Target, a YfiR family protein from Azonexaceae (possibly a single domain of it): MAARWHSLSSRLFLLLLLALQPWGHAYPQANNESQLKAAYLVNFLKYVDWPEATPTATICLFGRDTLGGYLAPYETRSIAGRELRIRRVTGPDQMGDCQLLFIPESEEARYGAVLRWVERLSVLTVSDAEIFTRQGGAIALVRAEGRLQFDINVAAVSAAGLKPSSQLMRLARVVIGAAK

Starting design, a 65-residue minibinder: MLTDEQRQTADVFAEAEDAPAIAQYALQNGGKELLDEFIEYMRQQPDYDPELEKKIQEAYAKLAQ

Computed backbone of the complex, before any changes:
């Protein structure tokens, strides 16, 4: 046997690396994207700071509702020390109670109007349309590289008087509007 | 072993403290084997929460009846 222990160690090391490769090939892909979107909305309440302390945190749903059934289980929960509430909203008079406003992709034609309704309020705007952050929205949920991720417009968040955590910034796929 | 999507899914649901969602996802997508992989993955995270694990195990047992 050649005394080159590196050659044997290299092959054994490669075999161990191959044996440690994930079997990530056979699992069926689940269609639970709405459930994951709902969890993202809840998590944003933990990663963004609102200027006013409130005993409740309200997620408002505008327009065609694809998430309400997936958010309902959270209503009995305390998130970041606040009781989570879910509310459907249809007009500007209802927006003052919202901490987060979800505006679905199906309502894209109304983004301009809805964003004007909340522009002087401390409301985090979120959509599942990728273009939302380029149209003045704060967060867009996007599917990229086989995963549900999000983009953030820091200028829009700051204009709403909100402060994103460094953890939120590190998790974002794309950060837009950062002057720093 | 978990895929990147499954690890991210576990991270998102765990951050939301949504034990029923983790349990239901595991049941629908791989059963007990996927649940055990999720639990092992979560135990390796610096923010591991044993009370959340307990709730996940309980939720899964209830759903799997």
């Amino acid at each position: 046997m050649a005394a080159r222990w590196h050659s044997l160690s290299s092959r054994l090391f490669l075999l161990l690396l191959l044996a440690l490769q994930p079997w990530g090939h056979a699992y069926p892909q689940a269609n639970n994207e709405s459930q994951l979107k709902a969890a993202y909305l809840v998590n944003f309440l933990k990663y963004v700071d609102w200027p006013e302390a409130t005993p409740t945190a309200t997620i408002c749903l505008f327009g065609r509702d694809t998430l309400g059934g997936y958010l309902a289980p959270y209503e009995t929960r305390s998130i970041a020390g606040r009781e989570l509430r879910i509310r459907r909203v249809t007009g500007p008079d209802q927006m003052g109670d919202c901490q987060l406003l979800f505006i679905p992709e199906s309502e894209e034609a109304r983004y301009g109007a809805v964003l004007r309704w909340v522009e002087r309020l401390s409301v985090l705007t979120v959509s599942d349309a990728e273009i939302f952050t380029r149209q003045g929205g704060a967060i867009a949920l996007v599917r990229a590289e086989g995963r549900l991720q999000f983009d953030i417009n820091v200028a829009a968040v700051s204009a709403a008087g909100l402060k994103p955590s460094s953890q939120l910034m590190r998790l974002a796929r794309v950060v837009i509007g950062a002057a720093k | 072993m978990l895929t990147d999507e499954q690890r991210q899914t576990a991270d998102v649901f765990a951050e939301a403290e949504d034990a029923p969602a983790i349990a239901q996802y595991a049941l629908q997508n791989g059963g007990k084997e996927l649940l055990d992989e999720f639990i092992e993955y979560m135990r390796q995270q610096p923010d591991y929460d044993p009370e959340l694990e307990k709730k996940i195990q309980e939720a899964y047992a209830k759903l799997a009846q």

The site combines a helical surface of the target, including Q35, L36, A39, Y40, N43, K46, Y47 and Y74, with strand residues R77, R143, R147 and L148. The starting design meets it mainly through helix 1 and the following loop. All structures and changes in binding described here come from computation, not experiment. Each candidate carries one mutation and is compared with the baseline, the best design up to that point.

With D18->N, predicted binding is unchanged. In the binder's loop, asparagine hydrogen-bonds to and rests against target Y74 just as aspartate does, suggesting that this contact does not need a negative charge. The baseline keeps D18.

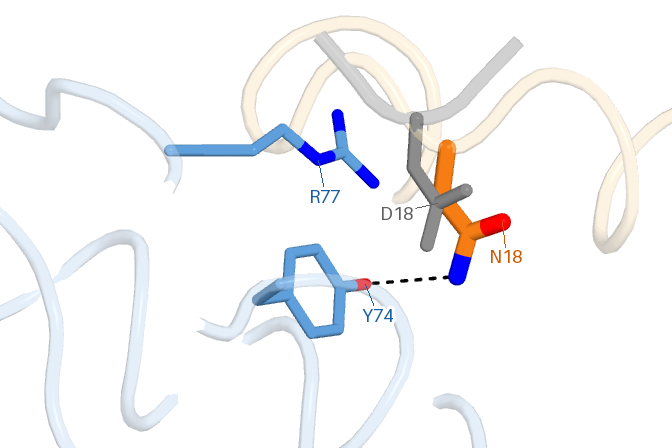
D18->N beside target Y74 and R77, with the old side chain in gray, the new one in orange and target residues in blue. Throughout, dashed lines are the polar contacts of just the one model drawn; the discussion ignores those that don't recur across predictions.

E5->H is predicted to diminish binding sharply. The glutamate, in helix 1, forms a salt bridge with target R143; histidine instead lies against target R147, and the binder shifts. A shorter, mostly neutral side chain probably cannot replace the charge pairing, and E5 stays.

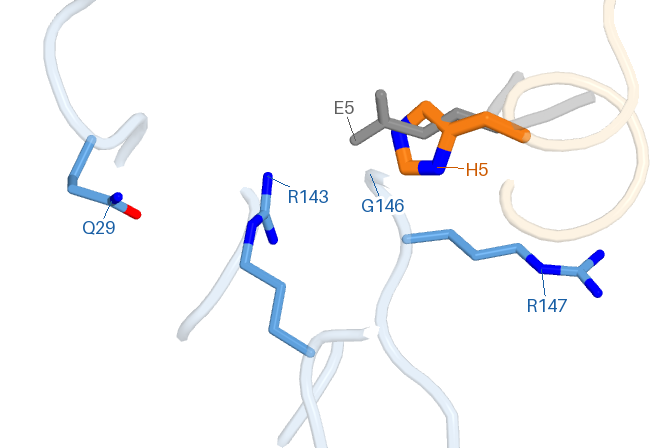
E5->H with target R143, G146 and R147.

E37->D makes no appreciable difference to predicted binding. Neither acid holds a steady contact with the target from this position in helix 3, and the mutation is not adopted.

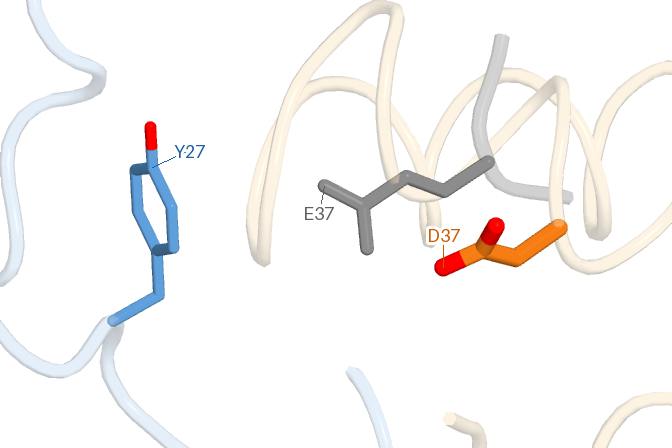
E37->D with target Y27.

D18->V is predicted to destabilize the complex severely, and the candidate cannot be placed on the target with confidence. Valine has no polar group to continue the hydrogen bond to target Y74, and its branching may also suit the loop poorly. Aspartate is retained.

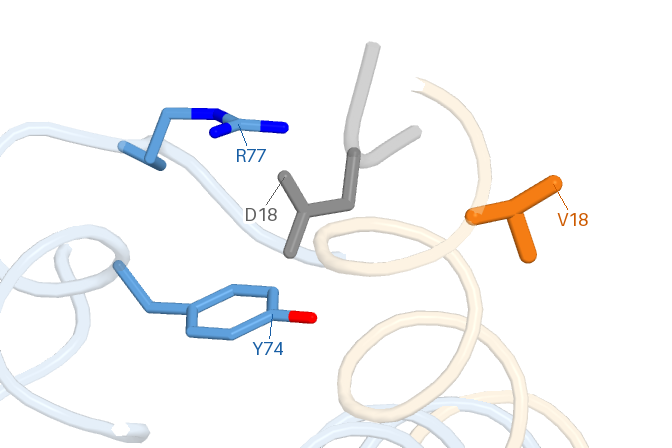
D18->V laid onto the baseline's pose, with target Y74 and R77.

For D4->Q, expected affinity stays about level. The longer glutamine in helix 1 settles against target R147, which aspartate only grazes, and binder Q24 gains contact with target A30. These additions bring no clear benefit and are not carried forward.

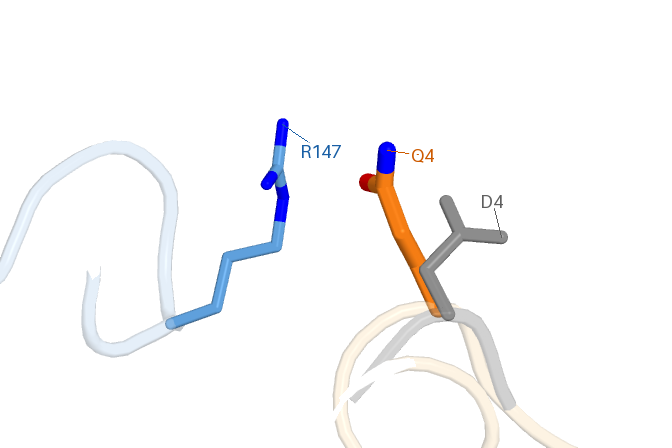
D4->Q with target R147.

F13->Y is predicted to boost binding. Both rings sit in helix 1 against target Q35, L36 and A39, but the binder shifts and its Y25 loses contact with target N32. Tyrosine keeps the aromatic packing and adds a hydroxyl, though no new hydrogen bond appears to explain the gain. This candidate becomes the baseline.

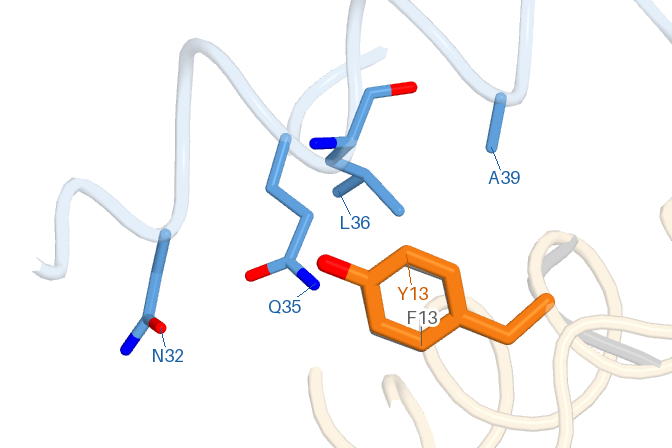
F13->Y with the old binder laid onto the new pose, showing target N32, Q35, L36 and A39.

Y13->E is expected to reduce affinity greatly, and its binding geometry is uncertain. It replaces the ring covering target Q35, L36 and A39 with a charged group, probably a poor partner for this largely nonpolar patch. Y13 remains.

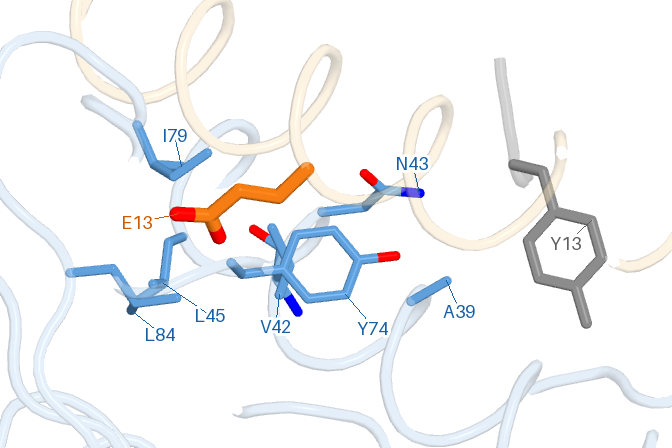
Y13->E laid onto the baseline's pose, with target residues including A39, V42, N43 and Y74.

Predicted binding is also much reduced by V12->A, for which no reliable arrangement of the complex emerges. From helix 1, valine nestles against target L36, A39 and Y40 while making a backbone hydrogen bond with target N43. Alanine probably leaves this hydrophobic space underfilled, and the baseline keeps valine.

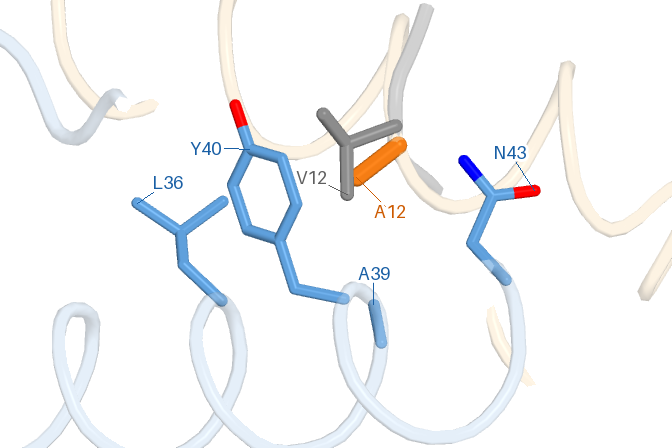
V12->A with target L36, A39, Y40 and N43.

L63->E leaves predicted binding essentially unchanged. The swap from nonpolar to charged falls in helix 4, where neither residue engages the target consistently. It is set aside.

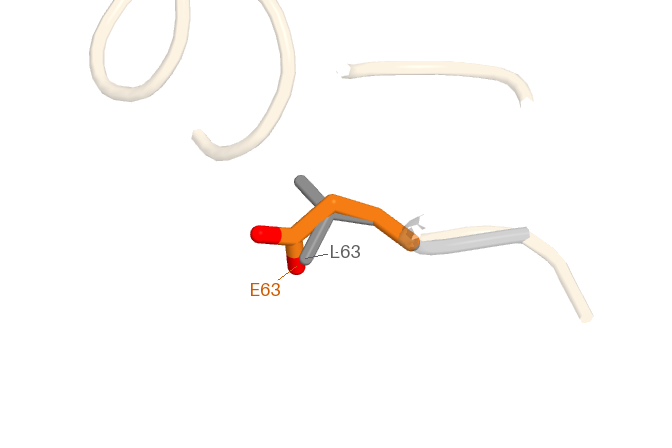
L63->E with the old binder laid onto the new pose and no target residue near enough to draw.

D18->Y is predicted to destabilize the complex strongly, leaving the binder's placement in doubt. Although tyrosine can hydrogen-bond, its hydroxyl sits at the end of a bulky ring and probably cannot reproduce aspartate's close contact with target Y74. Taken with the asparagine and valine results, this suggests a need for a short, polar side chain. D18 stays.

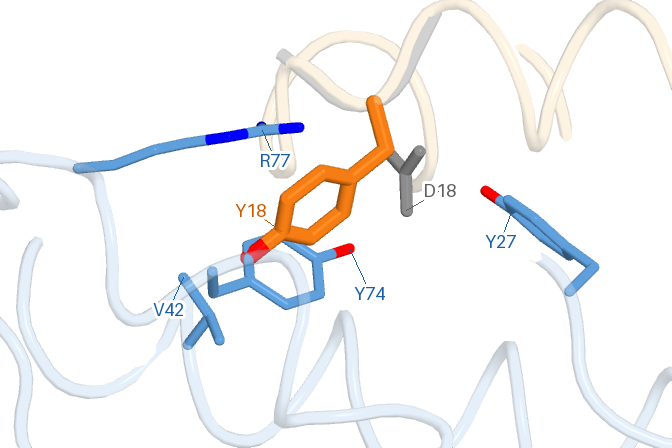
D18->Y laid onto the baseline's pose, with target Y27, V42, Y74 and R77.

With E17->G, predicted binding is greatly reduced. This loop position makes a backbone hydrogen bond with target R77, whereas glycine only brushes that residue in a shifted complex. Glycine's flexibility may loosen the loop that presents the bond, so the mutation is dropped.

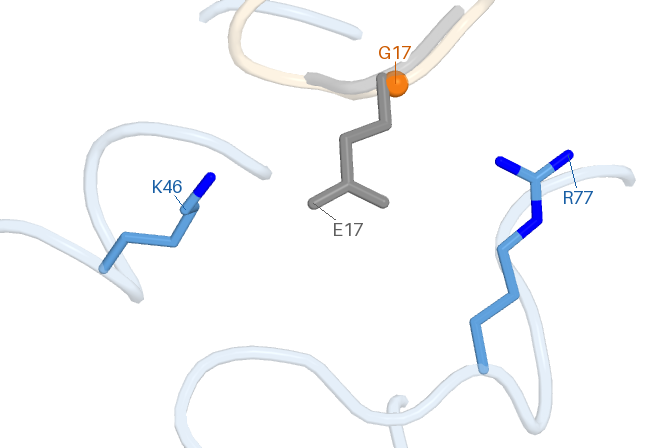
E17->G with target K46 and R77.

E17->D has little effect on expected affinity. The backbone hydrogen bond with target R77 survives, so side-chain length seems unimportant between these acids. Both are negative, however, so the comparison does not separate a role for charge from one for loop shape. E17 is kept.

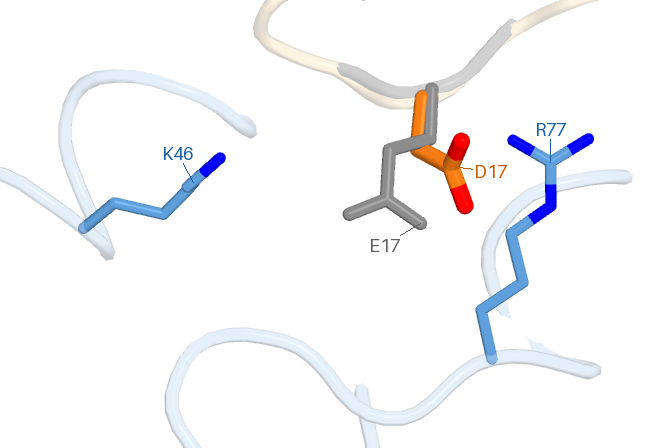
E17->D with target K46 and R77.

Q8->N is expected to enhance affinity. The shorter amide in helix 1 still lies against target R147 and hydrogen-bonds to the backbone of target L148, but gives up glutamine's hydrogen bond to target Y40. That bond is evidently dispensable; asparagine may fit more comfortably against the strand, although the contacts alone do not account for the gain. N8 joins Y13 in the baseline.

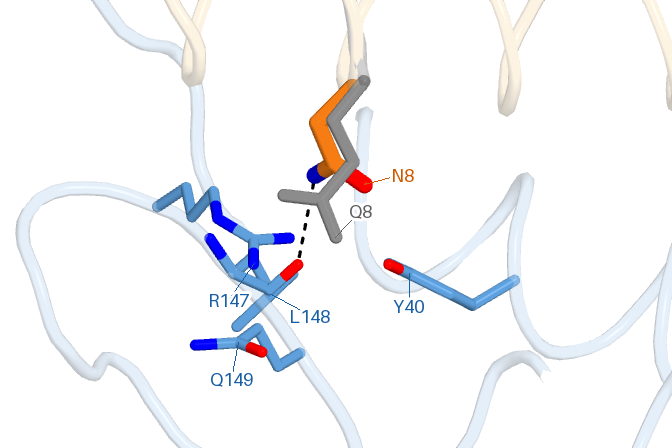
Q8->N with target Y40, R147, L148 and Q149.

Predicted binding is about the same after Q57->R. The added positive charge lies in helix 4, with no lasting target contact before or after, and the baseline is unaltered.

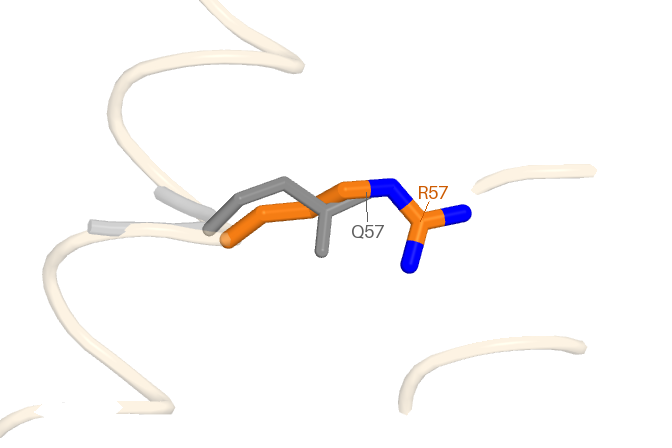
Q57->R, with no target residue close enough to be shown.

Q28->E is predicted to diminish binding. In helix 2, glutamine only skims target Y27 and Q29, and glutamate only skims target N32. A negative charge may be unwelcome at this edge, but such faint contacts offer no firm explanation. The binder keeps Q28.

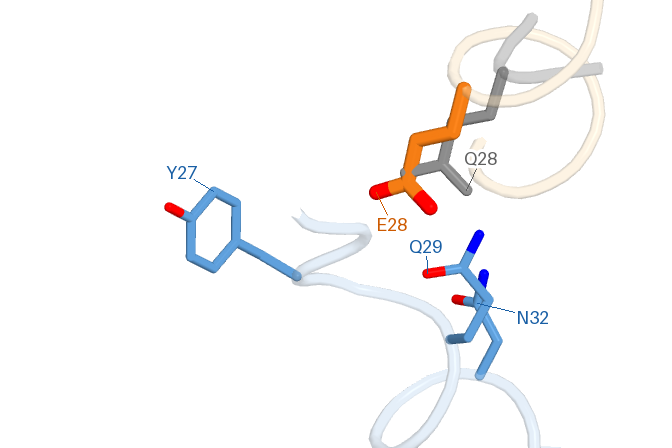
Q28->E with target Y27, Q29 and N32.

L27->F neither raises nor lowers expected affinity appreciably. Leucine in helix 2 makes a glancing contact with target Y27, and the larger phenylalanine finds no steady partner. The mutation is not retained.

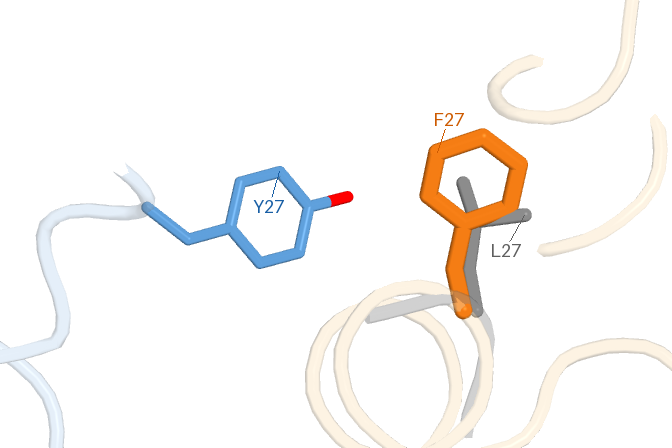
L27->F with target Y27.

A16->M is predicted to destabilize the complex substantially. Alanine, at the end of helix 1, sits against target Y74 and makes backbone hydrogen bonds with target N43 and R77. In a shifted complex, methionine instead lies against target Y40, N43, F44 and Y47, with backbone hydrogen bonds to target K46 and Y47.

Binder T9 gains a hydrogen bond to target N32, and binder E15 a salt bridge with target R147 and contact with L171. However, binder V12 loses target A39 and N43, and binder Y13 loses target Q35. Methionine is probably too large for the original fit, and the new contacts do not compensate. A16 stays.

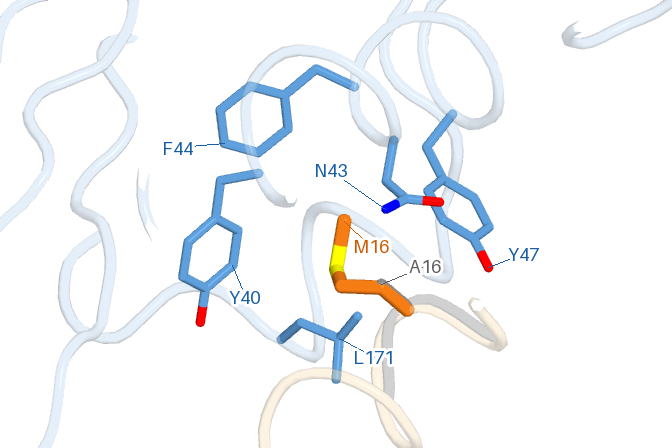
A16->M with the old binder laid onto the new pose, showing target Y40, N43, F44, Y47 and L171.

With A10->V, predicted binding is improved. Neither residue makes a steady target contact from this helix 1 position, so the interface does not explain the result. Valine might help seat the helix against the rest of the binder, but that is conjecture. The mutation is kept.

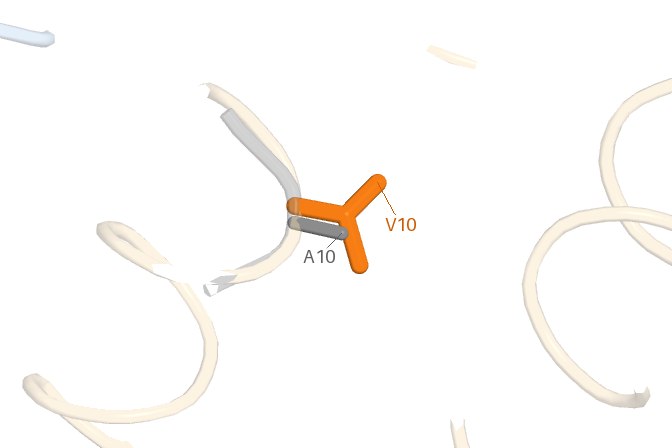
A10->V, with no target residue within drawing range.

The best design overall combines F13->Y, Q8->N and A10->V. Its interface is modelled with confidence, and its predicted binding is greatly improved over the starting design.

Final design: MLTDEQRNTVDVYAEAEDAPAIAQYALQNGGKELLDEFIEYMRQQPDYDPELEKKIQEAYAKLAQ

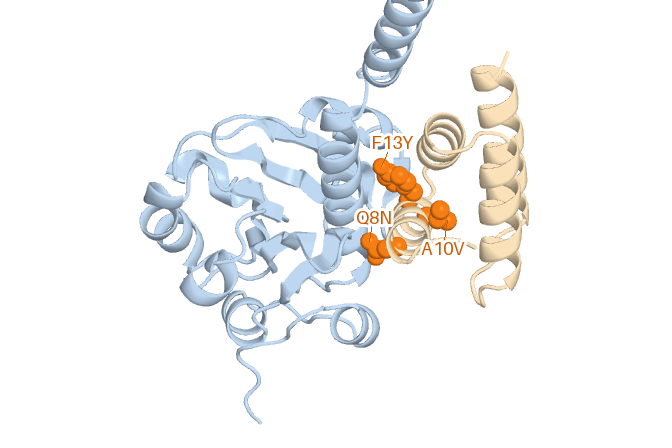
The whole final complex, with the target in pale blue, the binder in pale orange and the side chains that differ from the start as orange spheres.

The predictions favor a binder whose helix 1 and following loop fit this site closely. At the center, they favor valine over alanine at binder position 12, against target L36, A39 and Y40, and an aromatic ring at 13, tyrosine ahead of phenylalanine, against target Q35, L36 and A39. Position 16 appears to need a small residue such as alanine, beside target A39 and Y74.

Polar contacts flank this center. The favored choices are glutamate at binder position 5 for target R143, asparagine at 8 for the backbone of target L148, glutamate or aspartate at 17 for the backbone bond with target R77, and aspartate or asparagine at 18 for target Y74. Binder E15 forms a salt bridge with target K46 and a hydrogen bond with target Y47, though no candidate tests its importance. Valine is preferred at 10 without any steady target contact.

On the same predictions, the things to avoid in the binder are losing the salt bridge at 5, shrinking 12, placing an acid at 13 or 28, adding bulk at 16, using glycine at 17, and putting a nonpolar or large side chain at 18.